# Mutating an antibody Fv against a lactose/cellobiose-specific PTS IIA subunit

The target is the lactose/cellobiose-specific IIA subunit of a phosphotransferase system (PTS) from Coriobacteriales, or possibly one domain of it.

Target sequence: MDDMNKIEMACFEIIANVGSARSCFIEAIDLAGEGKIEEAEARVAEGEQFFLTGHAKHGEMIAQEAGGEHIDPSIILIHAEDQLMSAETFKILAGKFIDLAKKNA

Starting Fv: VH: EVQLVQSGAEVKKPGSSVKVSCKASGYSSVLYAISWVRQAPGQGLEWMGVIIALFGITNYAQKFQGRVTITADESTSTAYMELSSLRSEDTAVYYCARQEFDWGHRGIYWGQGTLVTVSS VL: NFMLTQPHSVSESPGKTVTISCTRSSGSIDSHPVQWYQQRPGSAPTTVIYENHKRPSGVPDRFSGSIDSSSNSASLTISGLKTEDEADYYCQSIDFSSFVEVFGGGTKLTVL

Modelled complex:
């Protein structure tokens, strides 16, 4: 397997996992809006597991570059980065909406 | 929704090969995976392998390594599974399954199955 | 690397609730998304749950999926059982780091 295939596999793994994480965080926001606080918190925890998996793979890629192995930019790498950033944003928002729902309970 | 239509049933002799097709229609994205799964009579589902179509990256179950080849033709939205050196134990229904990753269309969609009968 | 273990069969009366378990042998159930497939006799599988809890369009909300980290298992719960729910149910997990898929052995659901 050449280096291009390894980068493509890593990007696919990131996209798949953080996409699942983002979906969980969006659902947690919906559950919080419905007043289902415990369900919302459980959904955030589920999303965090997917997020950690994708984030760990991203961290391996950063470590590779820090160790001197250049990674060429590509559209699929940029997409992996934007999905990771998007999932992290929704994680923070889910926490905020849960906090608001708790105050209104 | 994605619809998957597989090629028709086949009867094969031991030692020969079979190539099953899986054509997608409806919604289409560029980043998706096609998995091949078989089911022998009265048995459960058995994973054979997968292709990430955009990159042509494949992985095969160890049991089938060396006998299975999975390919995809993006221009026709068709994936193929070829199984060689057929034995009577390979008699099964062969399914393709397509996983979409686009938000709003995420999910897994199944073909109707292709019966492959291996007999002397 | 790991196995997914399901009960061989479960049964329950119409209108009641059934839960089908899917226990992972090694590594964490949280590491990879779990899917649930329904297969009626003579038919292809169809997806009833993907990514642990999500329902495809057209799947009624009486089908739900959940994960229990403490028992290292996933569960498919079907409430308000109907005779049409009688089928085989398979859990599956996908490891996207190696692109390996693992299927459970399947559970026959009988609605009496």
């Amino acid at each position: 397997m050449d280096d291009m295939n390894k980068i493509e596999m890593a990007c696919f793994e990131i996209i798949a996992n953080v996409g699942s994480a983002r979906s969980c965080f969006i659902e947690a926001i919906d559950l919080a809006g419905e007043g289902k606080i415990e369900e919302a918190e459980a959904r955030v925890a589920e999303g965090e597991q997917f997020f950690l998996t994708g984030h760990a793979k991203h961290g391996e890629m950063i470590a590779q570059e820090a160790g001197g192995e250049h990674i060429d930019p590509s559209i699929i790498l940029i997409h992996a980065e934007d999905q990771l950033m998007s999932a992290e944003t929704f994680k923070i928002l889910a926490g905020k909406f849960i906090d608001l729902a708790k105050k209104n309970a | 929704e994605v619809q998957l239509v597989q090629s028709g049933a086949e009867v094969k002799k031991p030692g020969s090969s079979v190539k099953v097709s899986c054509k997608a229609s409806g919604y289409s994205s560029v980043l998706y995976a096609i998995s091949w799964v078989r089911q022998a009579p009265g048995q459960g589902l058995e994973w054979m392998g997968v292709i990430i179509a955009l990159f042509g990256i494949t992985n095969y179950a160890q049991k089938f390594q060396g006998r299975v080849t999975i390919t995809a033709d993006e221009s026709t939205s068709t994936a193929y599974m070829e199984l060689s050196s057929l034995r009577s134990e390979d008699t099964a229904v062969y399914y393709c399954a397509r996983q979409e990753f686009d938000w709003g269309h995420r999910g897994i969609y199944w073909g109707q199955g292709t019966l492959v009968t291996v007999s002397s | 690397n790991f196995m997914l273990t399901q009960p061989h069969s479960v049964s329950e009366s119409p209108g009641k609730t059934v839960t089908i378990s899917c226990t992972r042998s090694s590594g964490s159930i949280d590491s990879h998304p779990v899917q649930w497939y329904q297969q009626r006799p003579g038919s292809a599988p169809t997806t009833v749950i993907y990514e642990n809890h999500k329902r495809p369009s057209g799947v009624p909300d009486r089908f739900s999926g959940s994960i229990d980290s403490s028992s290292n298992s996933a569960s498919l719960t079907i409430s308000g059982l109907k005779t049409e729910d009688e089928a085989d149910y398979y859990c599956q997990s996908i490891d996207f780091s190696s692109f390996v898929e693992v299927f459970g052995g399947g559970t026959k659901l009988t609605v009496l």

All structures and effects on binding are a prediction model's estimates, not measurements. Numbering runs sequentially along each chain, without an antibody scheme. Binder residues are marked VH or VL, and all others belong to the target.

## The site

The site is largely helical. At its nonpolar end, target Phe12 is surrounded by VH Leu31, VH Ile52, VH Phe101, VL Phe96 and VL Phe99, with target Met9, Ile15 and Ala16 extending the patch. Farther along, VH Arg106 and VL Glu51 hydrogen-bond to target Ser20, and VL CDR-L2 reaches the charged Glu27, Arg43 and Glu46.

Each variant is built on and compared with the working design, the best so far, which is initially the starting Fv.

## VL S97H

VL Ser97, in CDR-L3, only grazes target Met9 and Glu13. With histidine here, computed binding stays about level. The new ring rests against Glu13 and hydrogen-bonds to it, but this may merely replace a bond to water. Serine stays.

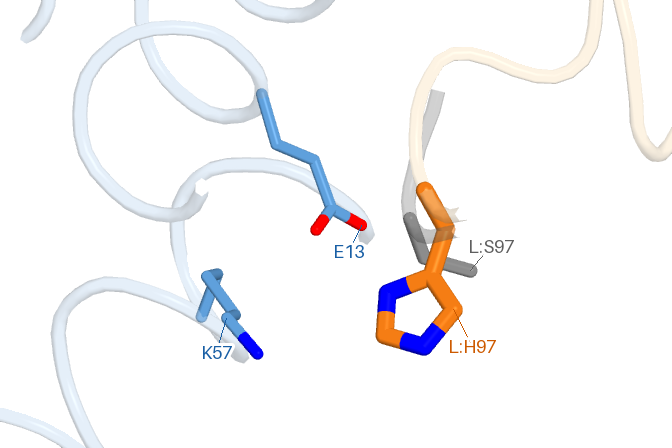
VL S97H, with the old side chain in gray, the new one in orange, and target Glu13 and Lys57 in blue. Each close-up shows one of several predicted models, with close polar atoms joined by dashes; the description keeps to bonds found in a majority of the models.

## VH F101R with VL F96L

VH Phe101 in CDR-H3 and VL Phe96 in CDR-L3 both lie against target Phe12 and Ala16, and become arginine and leucine respectively. Predicted binding is far weaker, and the pair is dropped. No reliable bound structure emerges. Burying a charge in a nonpolar patch could be costly, as could losing aromatic surface, but the two mutations cannot be judged separately.

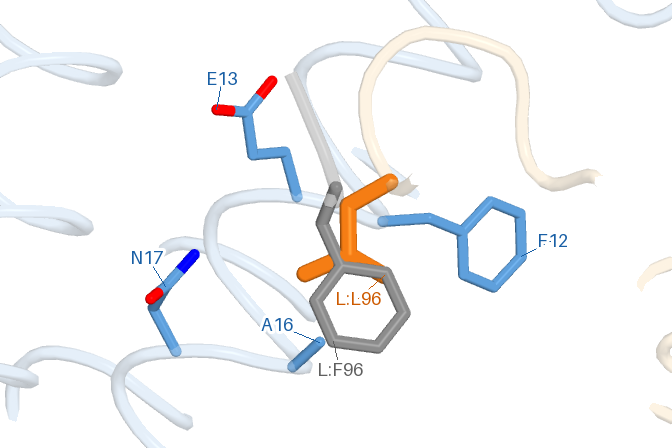
VL F96L with target Phe12, Glu13, Ala16 and Asn17.

## VH F101M

Here only VH Phe101 changes, trading the ring that covers Phe12 and Ala16 for methionine. The mutation is predicted to be tolerated, without a gain, so it is not kept. Methionine meets the same residues, suggesting that nonpolar bulk matters more here than aromaticity.

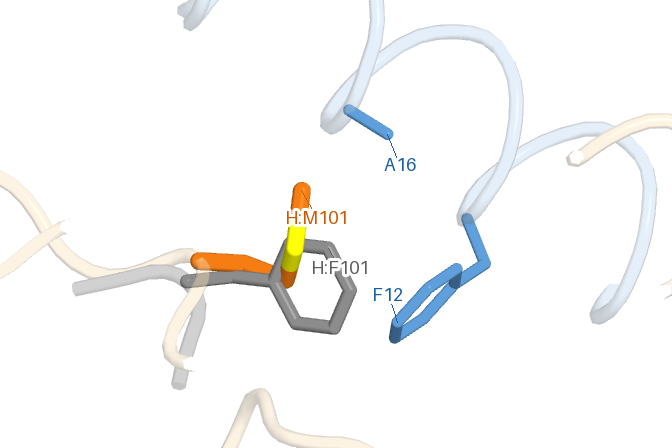
VH F101M beside target Phe12 and Ala16.

## VH I57T

VH Ile57, in CDR-H2, leans on target Asn5 and Met9. Threonine leaves predicted binding much as it was. It still touches Met9 and hydrogen-bonds to Asn5, perhaps offsetting the loss of nonpolar surface. The working design retains isoleucine.

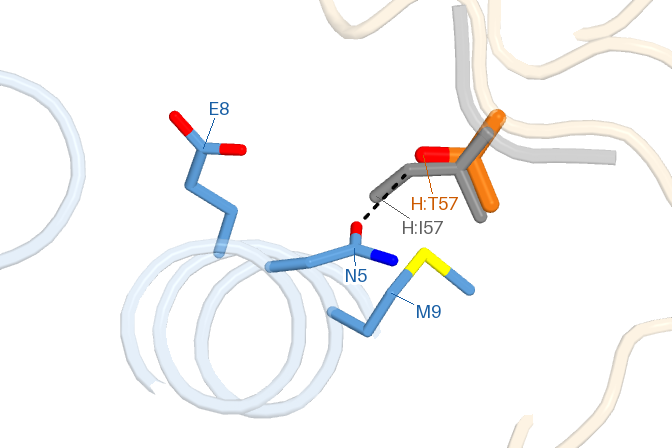
VH I57T with target Asn5, Glu8 and Met9.

## VL D30E

VL Asp30, in CDR-L1, sits against target Gln49. Glutamate lengthens the side chain while preserving its charge, and computed binding hardly moves. The longer acid only brushes Gln49 and Phe50, so the original contact probably contributes little. The mutation is set aside.

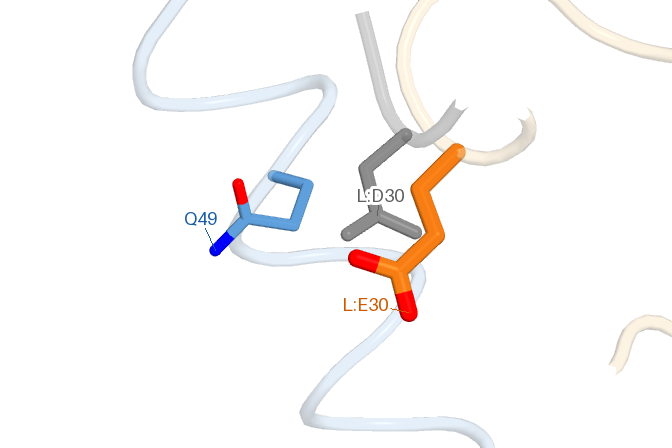
VL D30E near target Gln49.

## VL S97N

Asparagine replaces VL Ser97 at the fringe of Met9 and Glu13. The modelled interface is about as good as before, and serine remains. Asparagine settles against Glu13, while VH gains contacts with Met9 and Ile76 and VL loses some with Glu27 and Glu46. These shifts may cancel out.

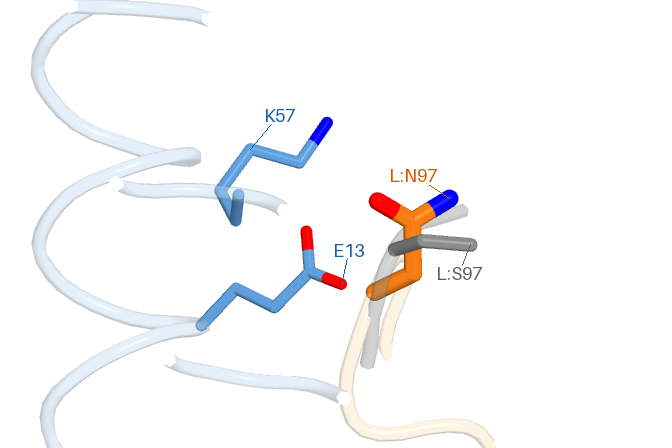
VL S97N with target Glu13 and Lys57.

## VH F101L with VL S97H

This variant puts leucine at VH Phe101, over Phe12 and Ala16, and histidine at VL Ser97, near Met9 and Glu13. Predicted binding is essentially unchanged, and neither mutation is adopted. Leucine keeps the ring's partners, and histidine again bonds to Glu13. Since VL S97H alone is neutral, leucine seems an adequate substitute for phenylalanine.

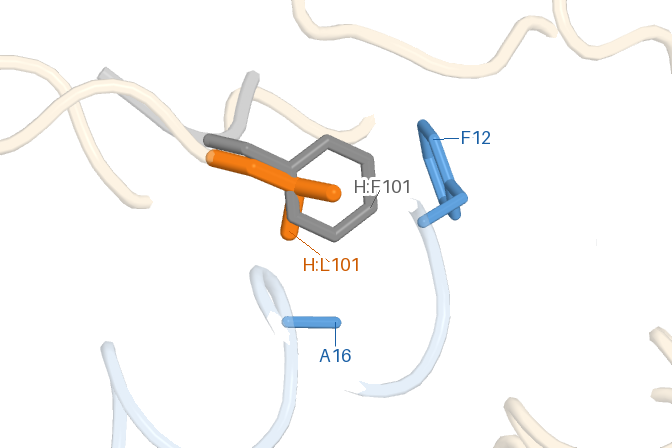
VH F101L beside target Phe12 and Ala16.

## VL D30G

Glycine removes the side chain with which VL Asp30 touches Gln49. Computed binding goes up, and VL D30G enters the working design. Glycine scarcely reaches Gln49 or Phe50, and VL Asn52 loses its hold on Glu46, so the contacts do not explain the gain. Glycine may let the loop relax, or may help by removing a negative charge that glutamate preserves.

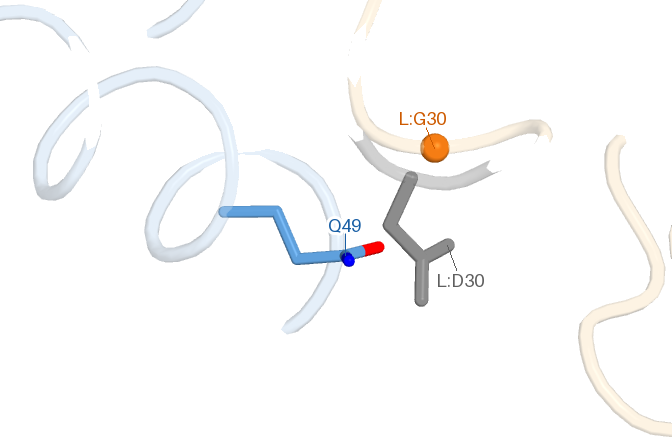
VL D30G near target Gln49.

## VL N52W

VL Asn52, in CDR-L2, now makes only glancing contact with Glu46 and Phe50. Tryptophan in its place is predicted to be damaging and is rejected. The indole lies against Phe50, but the neighbours rearrange: VL His53 loses its packing against Glu27, while VL Lys54 gains contacts with Glu27 and the Ser20 backbone. The large ring may disturb how the loop sits.

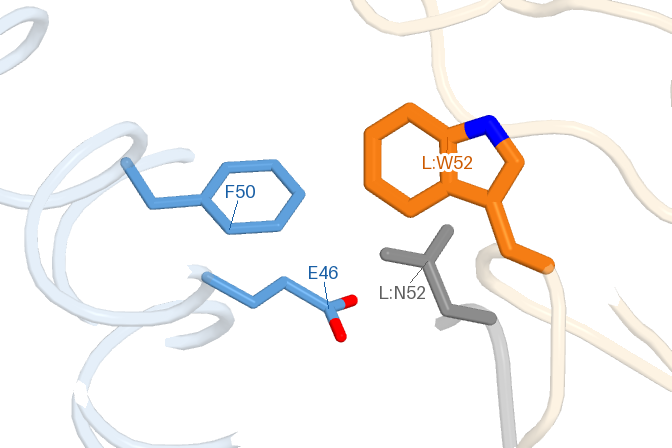
VL N52W with target Glu46 and Phe50.

## VH L31V

VH Leu31, in CDR-H1, flanks target Phe12. When it is shortened to valine, computed binding goes down, so leucine stays. Valine still touches Phe12, leaving no lost partner to explain the result. Its shorter, beta-branched shape may fill the space less well.

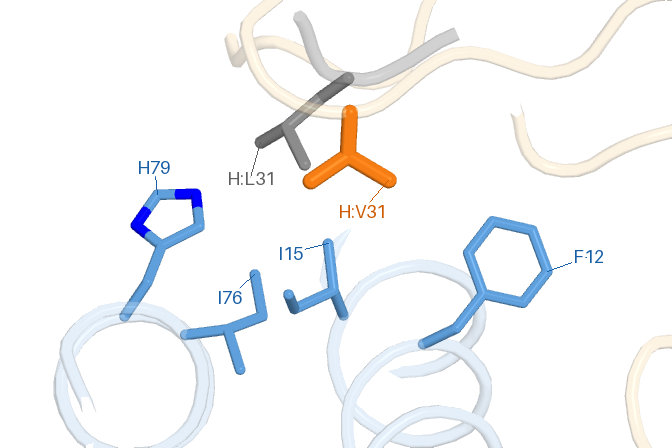
VH L31V with target Phe12, Ile15, Ile76 and His79.

## VL S97Y

Tyrosine takes the place of VL Ser97, which skims Met9 and Glu13. The modelled interface deteriorates, and the variant is discarded. Tyrosine reaches Glu13 and Lys57, while VL His53 loses packing against Glu27. Given that histidine and asparagine are tolerated, this larger ring may shield charged groups from water without enough compensation.

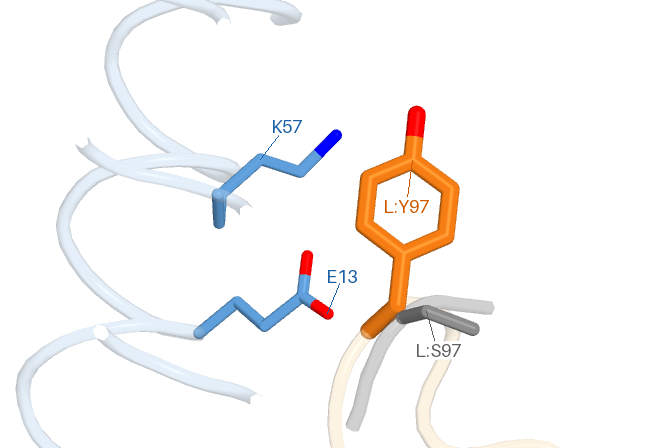
VL S97Y beside target Glu13 and Lys57.

## VH T58S

VH Thr58, in CDR-H2, has no consistent contact with the target. Trimming it to serine makes no real difference to predicted binding, and threonine is retained. Serine also stays clear of the target, which probably explains the indifference, although VH Phe55 picks up a contact with Phe12.

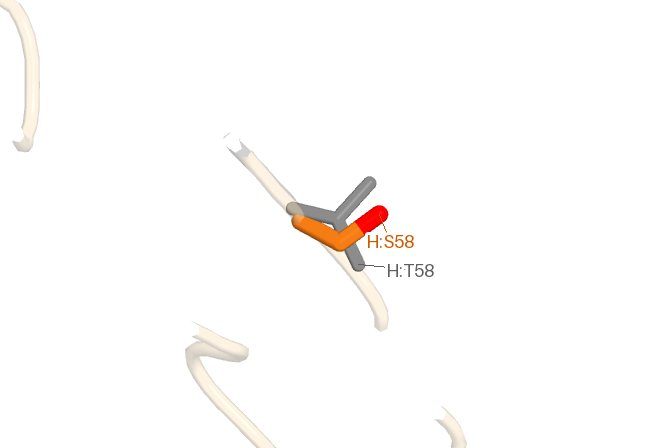
VH T58S, with no target residue near enough to draw.

## VH W103Y with VL H53N

VH Trp103, in CDR-H3, rests on target Arg22. VL His53, in CDR-L2, hydrogen-bonds to Glu27 and lies against both it and Arg43. With tyrosine and asparagine in their respective places, predicted binding is weaker, and neither is kept. Tyrosine meets Ile26 instead of Arg22, and asparagine makes only a hydrogen bond to Glu46. Losing the histidine's contacts is a plausible cost, but either mutation could be responsible.

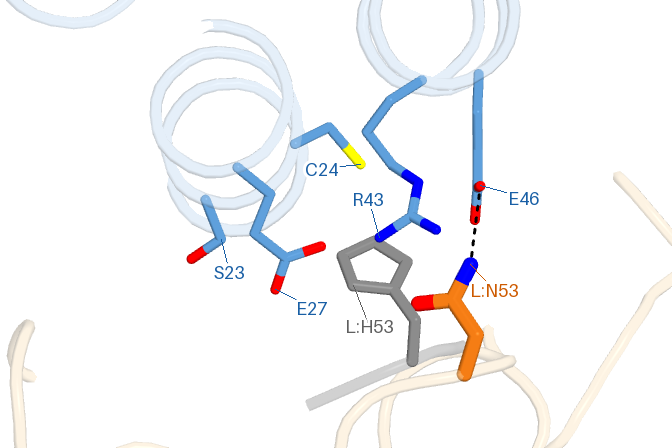
VL H53N with target Ser23, Glu27, Arg43 and Glu46.

## VH W103P with VL F96Y

Proline replaces VH Trp103, next to Arg22, and tyrosine replaces VL Phe96, which currently touches Ala16. The modelled interface improves, and both mutations are carried forward. Proline only grazes Arg22 and Gln83, while tyrosine covers Phe12 as well as Ala16. A stiffer CDR-H3 or a better-seated CDR-L3 ring could account for the gain, but neither mutation is tested alone.

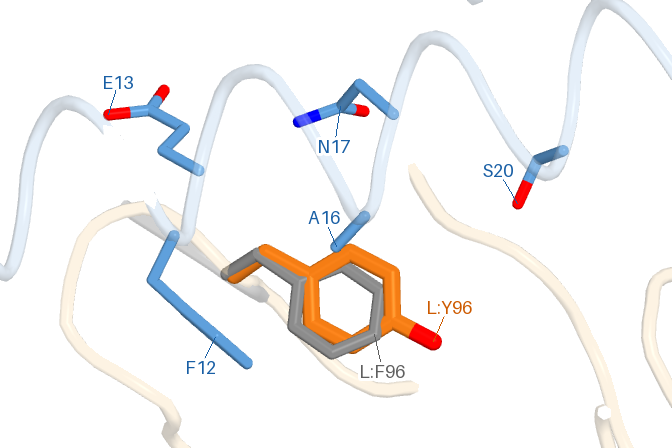
VL F96Y with target Phe12, Glu13, Ala16, Asn17 and Ser20.

## VL F99L

In the working design, VL Phe99 of CDR-L3 contacts target Phe12. Changing it to leucine is predicted to be advantageous, and the mutation is kept. Leucine touches both Met9 and Phe12. In addition, VH Arg106 gains packing against Ala16 and a hydrogen bond to Ser20, and VL Ser97 meets Glu13. The smaller side chain may let both CDR3 loops settle closer to the helix.

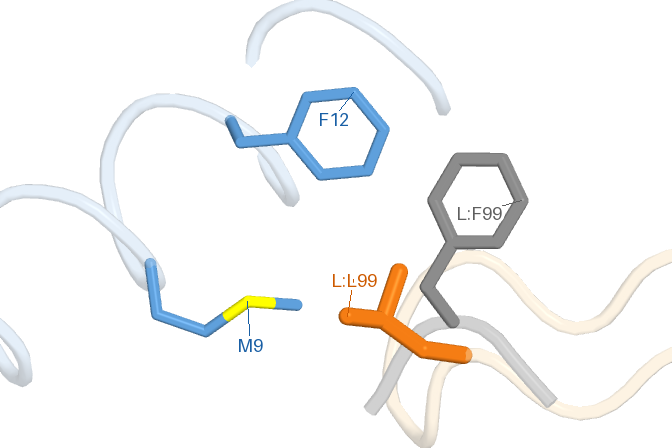
VL F99L beside target Met9 and Phe12.

## VH F55N

VH Phe55, in CDR-H2, lies against target Glu8 and Ile76. Asparagine brings computed binding down, so phenylalanine stays. The amide hydrogen-bonds to Glu8 and VH Leu54 takes over the Ile76 contact, but VH Leu31 loses Phe12 and Ile15, and VH Arg106 loses packing against Ala16. The new bond apparently cannot replace the ring's broad nonpolar surface.

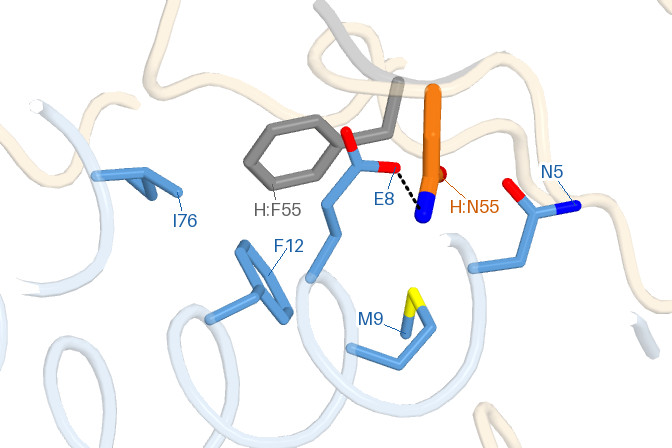
VH F55N with target Asn5, Glu8, Met9, Phe12 and Ile76.

## VL P33R

VL Pro33, in CDR-L1, sits against target Phe50. Predicted binding is weaker with arginine, and proline is retained. Arginine still touches Phe50 and VL Lys54 gains a salt bridge to Glu27, but other contacts lapse, including a hydrogen bond from VL Glu51 to Ser23. Compact, rigid proline may help keep the surrounding loops in place.

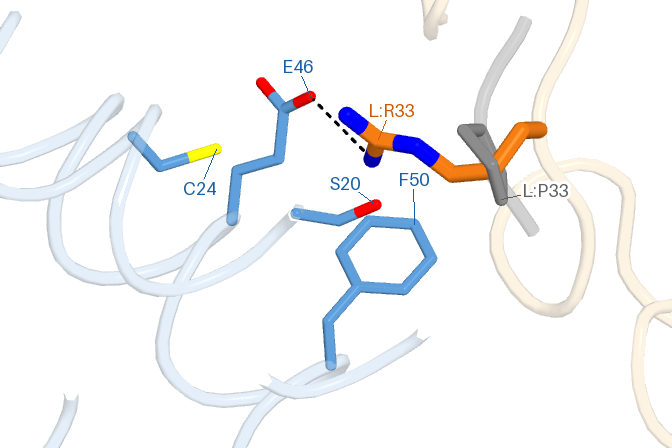
VL P33R with target Ser20, Cys24, Glu46 and Phe50.

## The final design

The best design overall combines VH W103P with VL D30G, VL F96Y and VL F99L. Its predicted binding is far stronger than that of the starting Fv, and its interface is modelled with confidence.

Final Fv: VH: EVQLVQSGAEVKKPGSSVKVSCKASGYSSVLYAISWVRQAPGQGLEWMGVIIALFGITNYAQKFQGRVTITADESTSTAYMELSSLRSEDTAVYYCARQEFDPGHRGIYWGQGTLVTVSS VL: NFMLTQPHSVSESPGKTVTISCTRSSGSIGSHPVQWYQQRPGSAPTTVIYENHKRPSGVPDRFSGSIDSSSNSASLTISGLKTEDEADYYCQSIDYSSLVEVFGGGTKLTVL

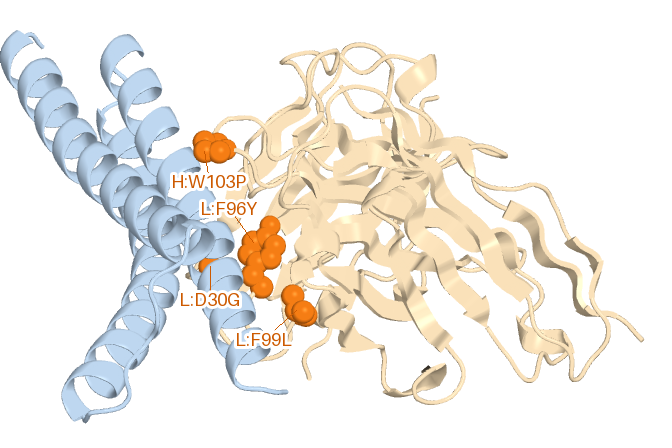
The whole final complex, with the target in pale blue, the binder in pale orange, and side chains that differ from the start as orange spheres.

## What this target wants from a binder

The predictions favor a close-fitting, mostly nonpolar enclosure around target Phe12 and its neighbours Met9, Ile15 and Ala16. VH Leu31, VH Ile52, VH Phe101, VL Tyr96 and VL Leu99 supply it. Fit seems to count more than size: leucine outperforms valine at VH 31 and phenylalanine at VL 99, while phenylalanine, methionine and leucine all serve at VH 101. VL Tyr96 is supported only as a pair with VH Pro103.

Around this core, the predictions favor keeping VH Phe55 against Glu8 and Ile76, VL Pro33 against Phe50, and glycine over an acid at VL 30. The final model also has polar anchors, with VH Arg106 bonding to Ser20 and the Ala16 backbone, VL Glu51 to Ser20 and Ser23, and VL His53 to Arg43 and Glu46. Beside Glu13, VL 97 accepts serine, asparagine or histidine.

The predictions disfavor tryptophan at VL 52, tyrosine at VL 97, arginine at VL 33 and asparagine at VH 55. They also count against VH W103Y with VL H53N and, most strongly, VH F101R with VL F96L. An added hydrogen bond at the rim is not by itself enough to raise computed binding.